The target is the bacterial PqqA binding protein: MRAEETDVPRLPRGVKLKYDQVRERHVLLAPERAFDIDETAAAVLELVDGQRTCGQIVDALALRFDEKREVIADDVRDMIGDLIARRVIER

The starting binder is a nanobody, numbered sequentially along its chain: QLQLVESGGGLVQAGGSLRLSCTASGSTRKMGWFRQGPGKEREFVAYIYRGGAIPYYADSVKGRFTISRDNAKNTLYLQMNSLKSEDTAVYYCAAESSDSSGEVVWGKGTRVTVSS

Predicted structure:
Amino acid sequence: MRAEETDVPRLPRGVKLKYDQVRERHVLLAPERAFDIDETAAAVLELVDGQRTCGQIVDALALRFDEKREVIADDVRDMIGDLIARRVIER
Amino acid sequence: QLQLVESGGGLVQAGGSLRLSCTASGSTRKMGWFRQGPGKEREFVAYIYRGGAIPYYADSVKGRFTISRDNAKNTLYLQMNSLKSEDTAVYYCAAESSDSSGEVVWGKGTRVTVSS
């Protein structure tokens, strides 16, 4: 399953992305648990706000990683699709 | 049918480096490496999405291993640096098929032995 560039992903209610200063990594906090995430997934999730489209997230990350948009789009669409399938994010 | 062939395993001293390769017979979505040490369950090592820009690593290898892929060659790589004895394992390549089934295909593995 892949996300479409017109999708508008969002964090589920009660889910927050936080930086853990002690572990020096991002965590995803849910009402009943916390998830460790890698910093690449964190970079995508920092842009998931329920307002940016997947295409806008791709544009921002292509600039950040100084990489061809096509390459970033393939990766971001697959990653967002995986996160939706795992119920980490919605849409 | 998609087939995966690993190579590059061998004997190396602790602190050393090895580069593993995995060649796929066709197009793949995400690809990854798993490993199984003696008497242990298979564990995740790293994976990378099709575009090759966004890798993901297990905590135990982060900073020491680098996954990459060359889609023109249908080849996945794992650069392993600063090897430790606990990295001793059979390393397996895995890939999601590009077809609608999304089936995960596994290679036969390549052995890595890290000696002290």

Every structure described here is a computed model, and every effect on binding is estimated from the modelled interface rather than measured.

The first mutant carries P55T and Y56N, at the end of the binder's CDR2 loop. Neither original residue has an identifiable partner, because the starting design cannot be placed reliably on the target. Predicted affinity increases. A defined complex appears, with a backbone hydrogen bond between binder T55 and target T40, and with N56 resting against target D38. Proline lacks an amide hydrogen and restricts the main chain, so its removal may permit that bond, although this pair does not separate the two effects. The mutant becomes the running best.

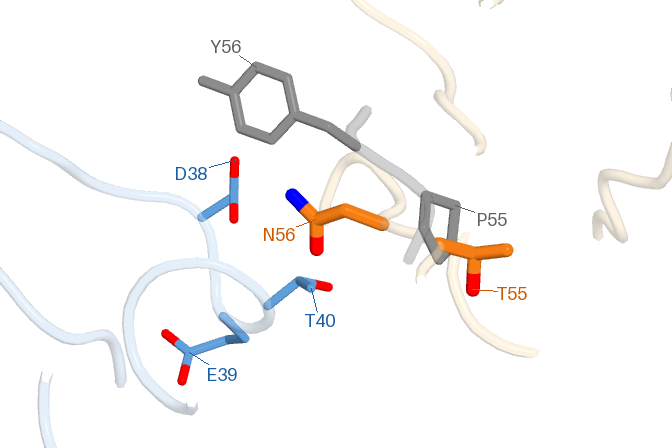
Binder mutations P55T and Y56N beside target D38, E39 and T40, with old side chains in gray, new ones in orange and target residues in blue. Dashes in these pictures mark polar contacts in a single prediction; only those that persist from model to model count as bonds in the text.

R29P, in CDR1, is paired with A53D, in CDR2. Binder R29 forms a salt bridge with target D78 while lying near the like-charged target R2, and A53 has a backbone hydrogen bond to target D75. Predicted affinity decreases sharply, and the complex is no longer well defined. Proline cannot keep the salt bridge, and aspartate would bring a negative charge next to D75, so either could be responsible. Neither is kept.

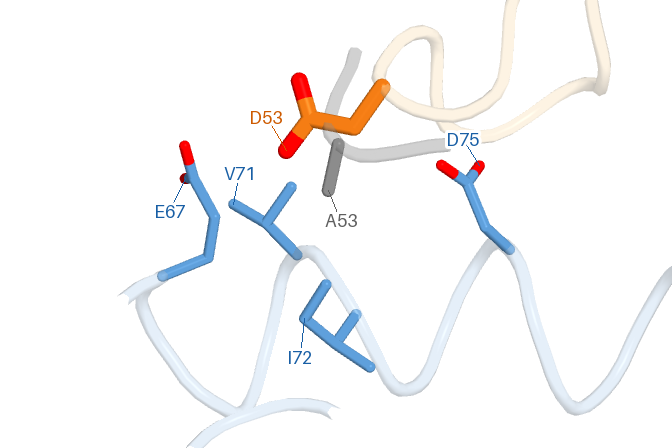
Binder mutation A53D with target E67, V71, I72 and D75.

K30Q alters a CDR1 lysine that forms a salt bridge with D82, on a target helix. The result is a large decrease in predicted affinity, with no dependable binding geometry left. Glutamine is long and polar but uncharged, which suggests that this acidic part of the target needs the positive charge itself. K30 stays.

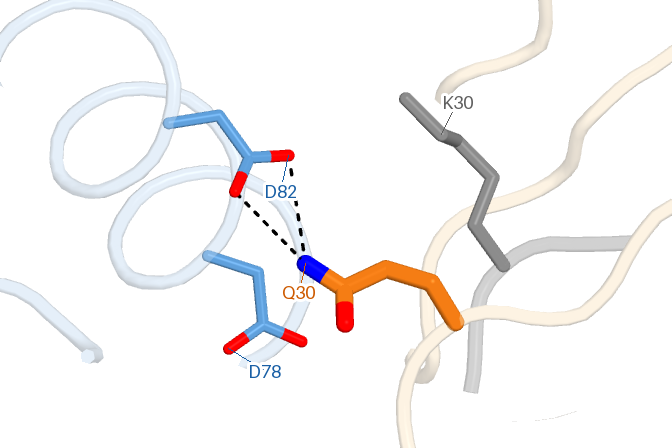
Binder mutation K30Q near target D78 and D82.

The next mutant combines N56Y, which restores the starting tyrosine, with E103F in CDR3. Binder N56 lies against target D38, whereas E103 has no consistent partner on the target. Predicted affinity increases, and both mutations enter the running best. Y56 keeps the contact with D38, and F103 likewise finds no regular partner. Elsewhere, binder Y49 gains contact with target D82 and binder Y57 gains a backbone hydrogen bond to D38, while binder I54 loses contact with target T40. The larger ring at 56 may seat the loop better, but an indirect effect of E103F, such as removing negative charge from a binder facing an acidic surface, cannot be excluded.

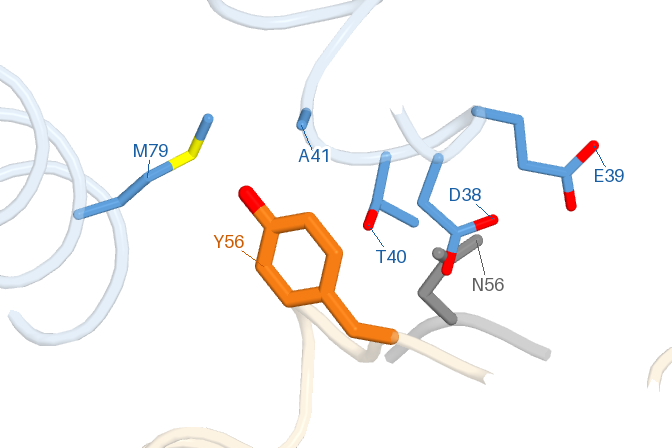
Binder mutation N56Y with target D38, T40, A41 and M79.

Y49F and R50Q change neighbors in CDR2. Binder Y49 lies across the helical target residues D75, D78, M79 and D82 and hydrogen-bonds to D82, while R50 forms a salt bridge with target D74, close to target R2. Here predicted affinity decreases steeply, and the binder's placement becomes uncertain. Loss of the tyrosine hydroxyl is a plausible cause, though it cannot be separated from the change at 50. The running best is unchanged.

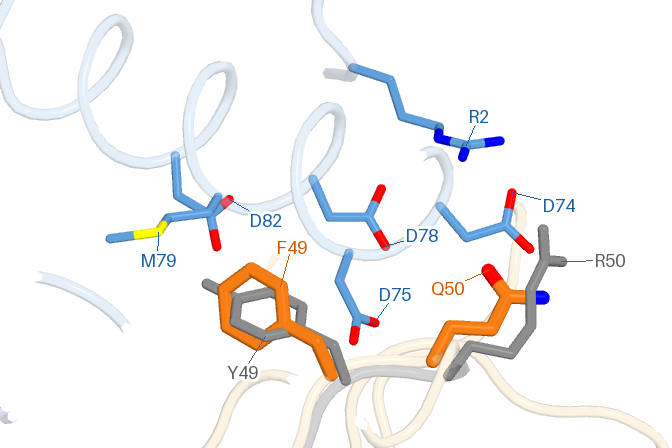
Binder mutations Y49F and R50Q facing target D74, D75, D78, M79 and D82.

Y49A with R50E replaces the same binder residues, the ring that reaches target D82 and the arginine paired with target D74. A large decrease in predicted affinity follows, and the pair is dropped. No credible complex emerges. Alanine would give up both the ring's surface and its hydrogen bond, and glutamate would face a row of target aspartates, so lost packing and repulsion may both contribute.

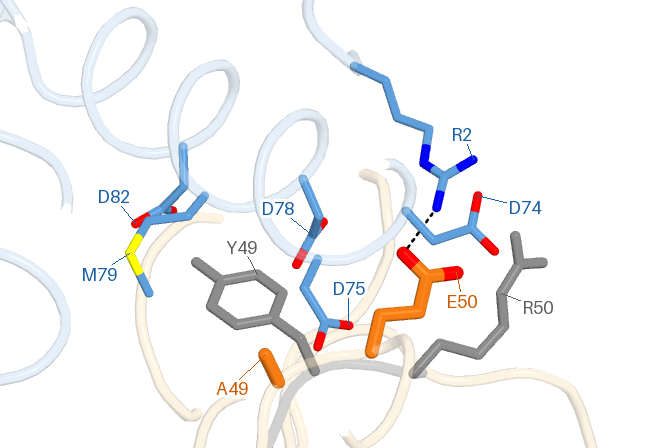
Binder mutations Y49A and R50E facing target D74, D75, D78, M79 and D82.

Another mutant joins Y49F to I54F. Binder Y49 spans the target helix from D75 to D82, while I54 touches target D75, V76 and M79 and has a backbone hydrogen bond to D75. Predicted affinity decreases, so neither is retained. F54 keeps those contacts and also reaches target T40 and F65, but F49 holds only D75 and M79, with no hydrogen bond to D82. The binder shifts: its Y47 now touches and hydrogen-bonds to target D38, and its D59 leaves the like-charged target D36, but the K30 salt bridge and the Y57 backbone bond are lost. The new contacts apparently fail to repay the loss of these polar anchors.

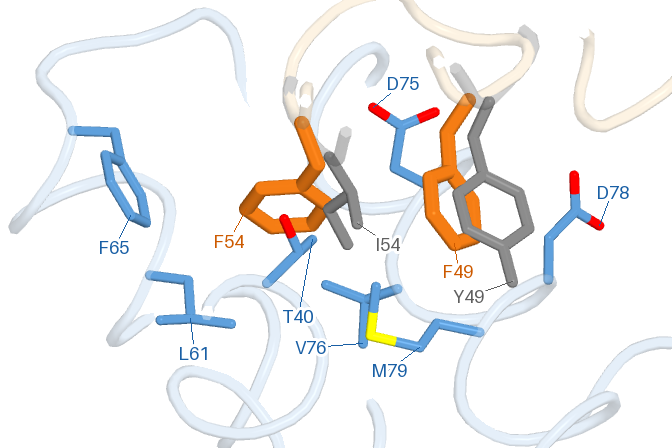
Binder mutations Y49F and I54F among target T40, F65, D75, V76, D78 and M79.

R29L exchanges the binder arginine that pairs with target D78 for a nonpolar side chain. Predicted affinity decreases, and the model no longer settles on a clear arrangement. Leucine retains some bulk but offers nothing to a carboxylate, so the missing salt bridge is the likely cost. The arginine remains.

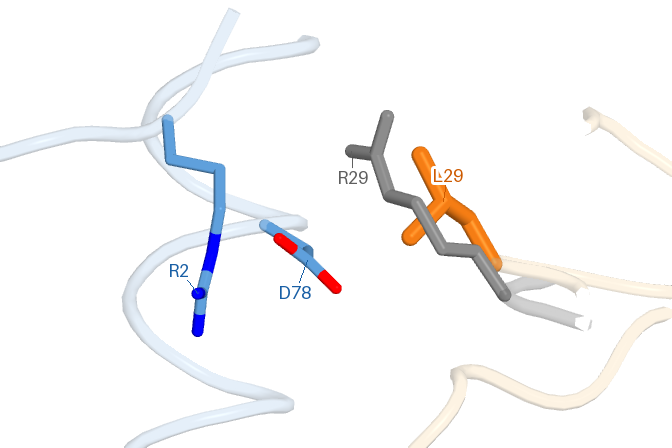
Binder mutation R29L near target R2 and D78.

Y49R and G51H are made together. Binder Y49 covers target M79 and the surrounding aspartates, and G51 has a backbone hydrogen bond to target D75. The pair causes a marked decrease in predicted affinity and is set aside. The complex is too uncertain for new contacts to be read. Although arginine complements the helix in charge, it may be a poor substitute for a flat ring, and histidine may crowd the loop where it approaches D75.

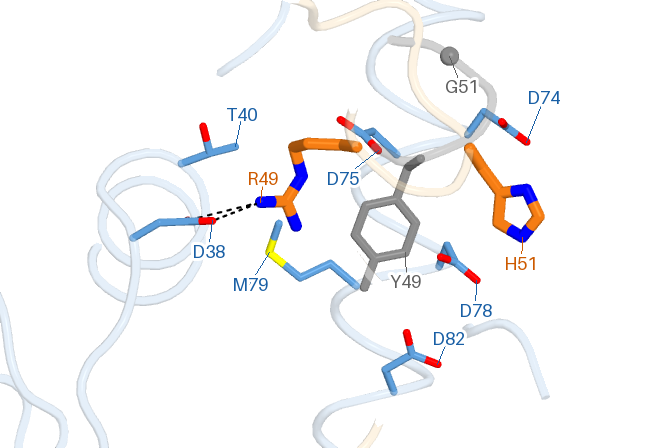
Binder mutations Y49R and G51H with target D74, D75, D78, M79 and D82.

Y49N, made alone, puts a small amide in place of the binder ring that lies along the target helix and bonds to D82. Predicted affinity decreases greatly, leaving no trustworthy complex. Asparagine can form hydrogen bonds, but it is probably too short to reach D82 and too small to cover M79. The running best keeps Y49.

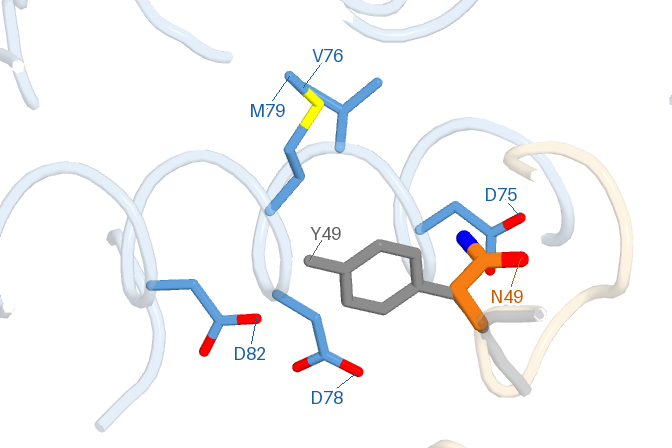
Binder mutation Y49N, laid onto the earlier design's pose, with target D75, D78, M79 and D82.

G52N adds a side chain to a CDR2 glycine whose backbone hydrogen-bonds to target D75. The decrease in predicted affinity is large, and the binder loses its defined position. Glycine allows close approach and backbone angles that are costly for most residues, so even asparagine may distort the loop around D75. G52 is retained.

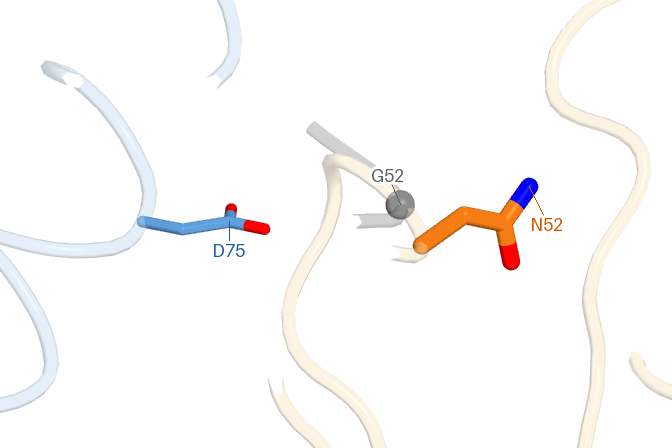
Binder mutation G52N beside target D75.

Y49W enlarges the binder ring that contacts target D75, D78, M79 and D82. Predicted affinity decreases strongly, no reliable binding mode remains, and the mutant is discarded. Tryptophan is aromatic and can donate a hydrogen bond, but it is wider and its donor points elsewhere. Taken with the other replacements at 49, this suggests that the site selects for both the shape of tyrosine and the position of its hydroxyl.

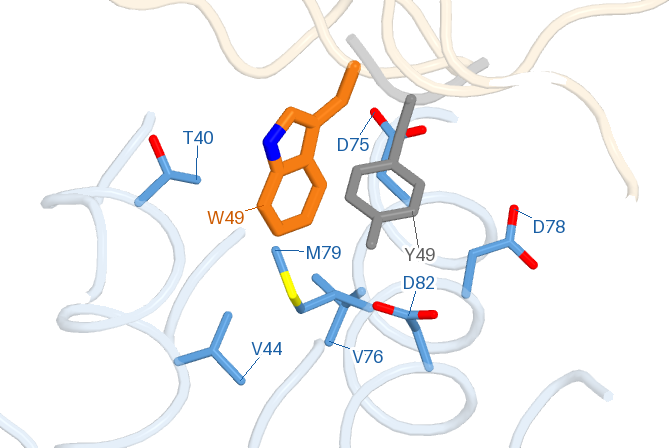
Binder mutation Y49W among target T40, V44, D75, D78, M79 and D82.

With R29T, a short polar residue replaces the binder arginine that bridges to target D78. Predicted affinity decreases and the complex becomes ill-defined, so R29 stays. Since polar threonine and nonpolar leucine both fall short, the useful features of arginine are probably its charge and reach.

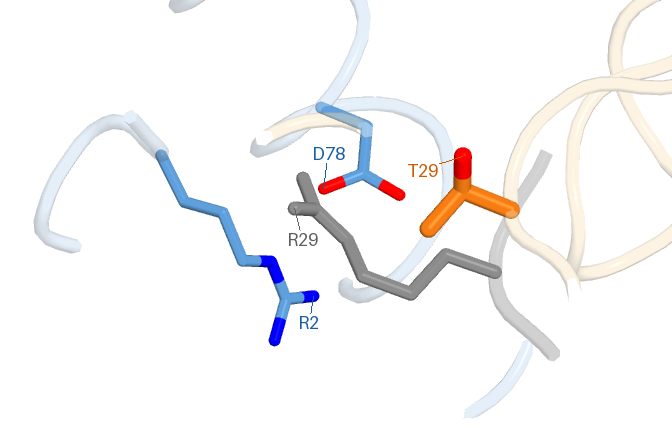
Binder mutation R29T near target R2 and D78.

T55P returns the starting proline to the binder position that has a backbone hydrogen bond with target T40. The reversion decreases predicted affinity and is not kept. As with the starting design, the binder cannot be placed with any certainty. This single change shows that threonine is favored over proline here, most likely because it leaves the main chain able to make that bond.

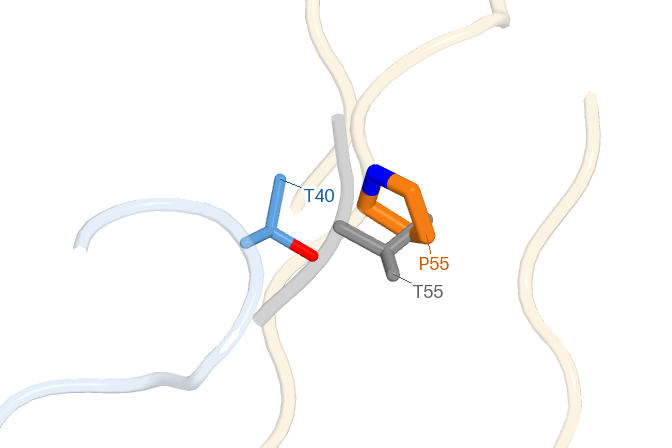
Binder mutation T55P beside target T40.

A53I enlarges a binder alanine whose only contact is a backbone hydrogen bond to target D75. Predicted affinity increases greatly. I53 preserves the bond and nestles against target F65, E67, V71, I72 and D75, while binder I54 gains contact with target A41. F65, V71 and I72 offer a hydrophobic patch that alanine seems too small to reach, and burying it without disturbing the backbone probably explains the gain. This mutant becomes the running best.

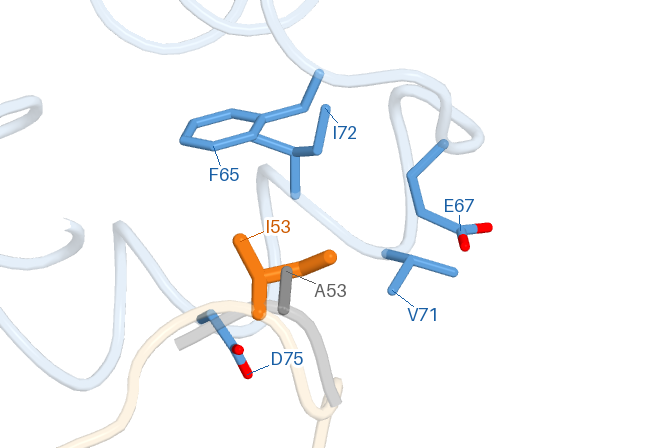
Binder mutation A53I with target F65, E67, V71, I72 and D75.

R50G and I53V both shorten binder side chains. In the running best, R50 now only grazes target D74 and D75, while I53 covers the hydrophobic patch and target E67. Predicted affinity is essentially unchanged. G50 gains a backbone hydrogen bond to D75, and V53 keeps the contacts of isoleucine except for E67. A small gain may offset a small loss, or both changes may be nearly neutral. The running best keeps R50 and I53.

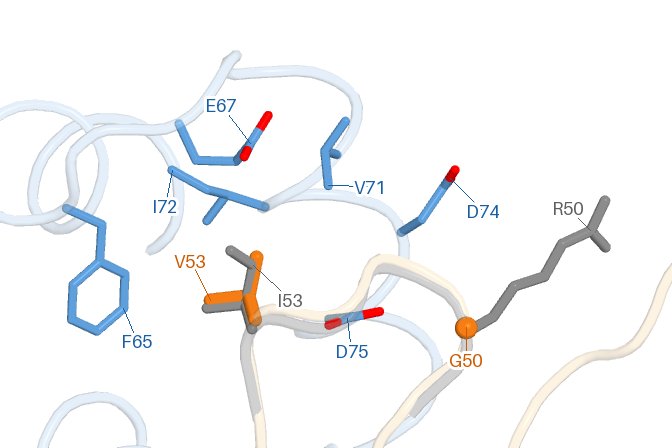
Binder mutations R50G and I53V with target F65, E67, V71, I72, D74 and D75.

G51N is combined with I53K. Both original binder residues have backbone hydrogen bonds to target D75, and I53 also lies against F65, E67, V71 and I72. Predicted affinity decreases sharply, and neither mutation is adopted. The new residues keep their bonds to D75, N51 touches target V71 and hydrogen-bonds to its backbone, and K53 forms a salt bridge with target E67. Binder Y56 also reaches target M79. However, position 53 loses F65, binder I54 loses its contact with A41 and its backbone bond to D75, and binder T55 loses its bond to T40. The added polar contacts seem to come at the expense of the loop's overall fit.

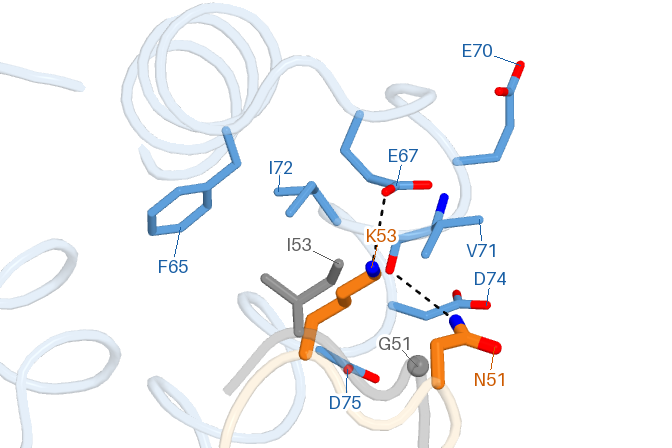
Binder mutations G51N and I53K with target F65, E67, V71, I72 and D75.

R50H replaces the binder arginine that makes only glancing contact with target D74 and D75. Predicted affinity increases, and the mutation is carried forward. H50 rests against D74, hydrogen-bonds to it, and adds a backbone hydrogen bond to D75. Glycine at this position also makes the backbone bond, so the advantage may lie in a compact ring that engages D74 more steadily than a long, flexible arginine.

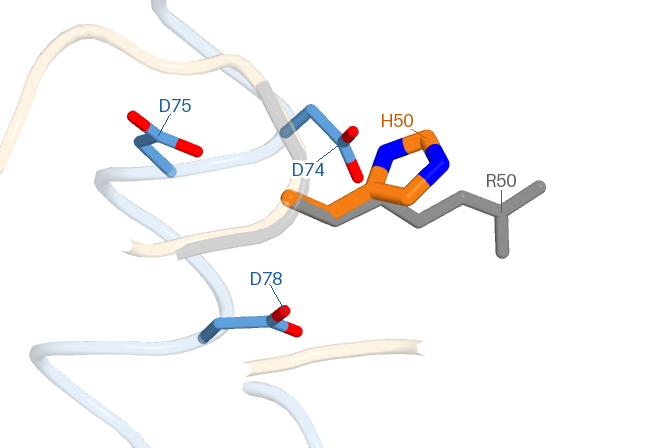
Binder mutation R50H beside target D74, D75 and D78.

This mutant is the best design overall. It differs from the start by R50H, A53I, P55T and E103F, with a large increase in predicted affinity and a confidently modelled interface.

Its sequence is: QLQLVESGGGLVQAGGSLRLSCTASGSTRKMGWFRQGPGKEREFVAYIYHGGIITYYADSVKGRFTISRDNAKNTLYLQMNSLKSEDTAVYYCAAESSDSSGFVVWGKGTRVTVSS

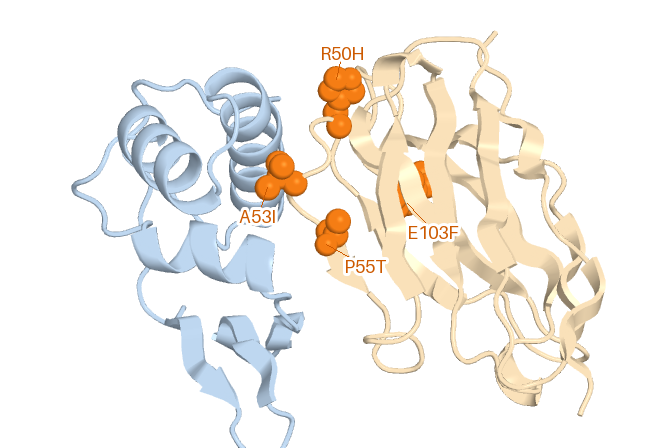
The whole final complex, with the target in pale blue, the binder in pale orange and the side chains that differ from the start as orange spheres.

The predictions favor a binder that fits CDR2 closely around target D75, through backbone hydrogen bonds from binder residues 50 to 54. Glycine is preferred at 52 and probably at 51, where replacements appear only in paired mutants. Around this core, the preferred side chains are tyrosine at 49 to cover target M79 and bond to D82, histidine at 50 to engage D74, and a branched hydrophobic residue at 53 for F65, V71 and I72. Binder I54 adds nonpolar contact with target A41 and M79.

On one flank, the models favor long, positive side chains, with binder R29 pairing with target D74 and D78, and K30 with D82. On the other, binder T55 and Y57 make backbone bonds to target T40 and D38, and Y56 lies against D38 and A41. Salt bridges from binder D59 to target R23 and R25, and from binder K62 to target D38, complete the modelled interface, though no mutant tests them.

The changes to avoid, by these predictions, are replacing Y49, removing the charge at 29 or 30, enlarging the loop glycines and placing proline at 55. A charge of either sign at 53 is also suspect, although each appears only alongside another mutation. Extra contacts appear to help when they leave the backbone bonds and the anchors on the acidic helix in place.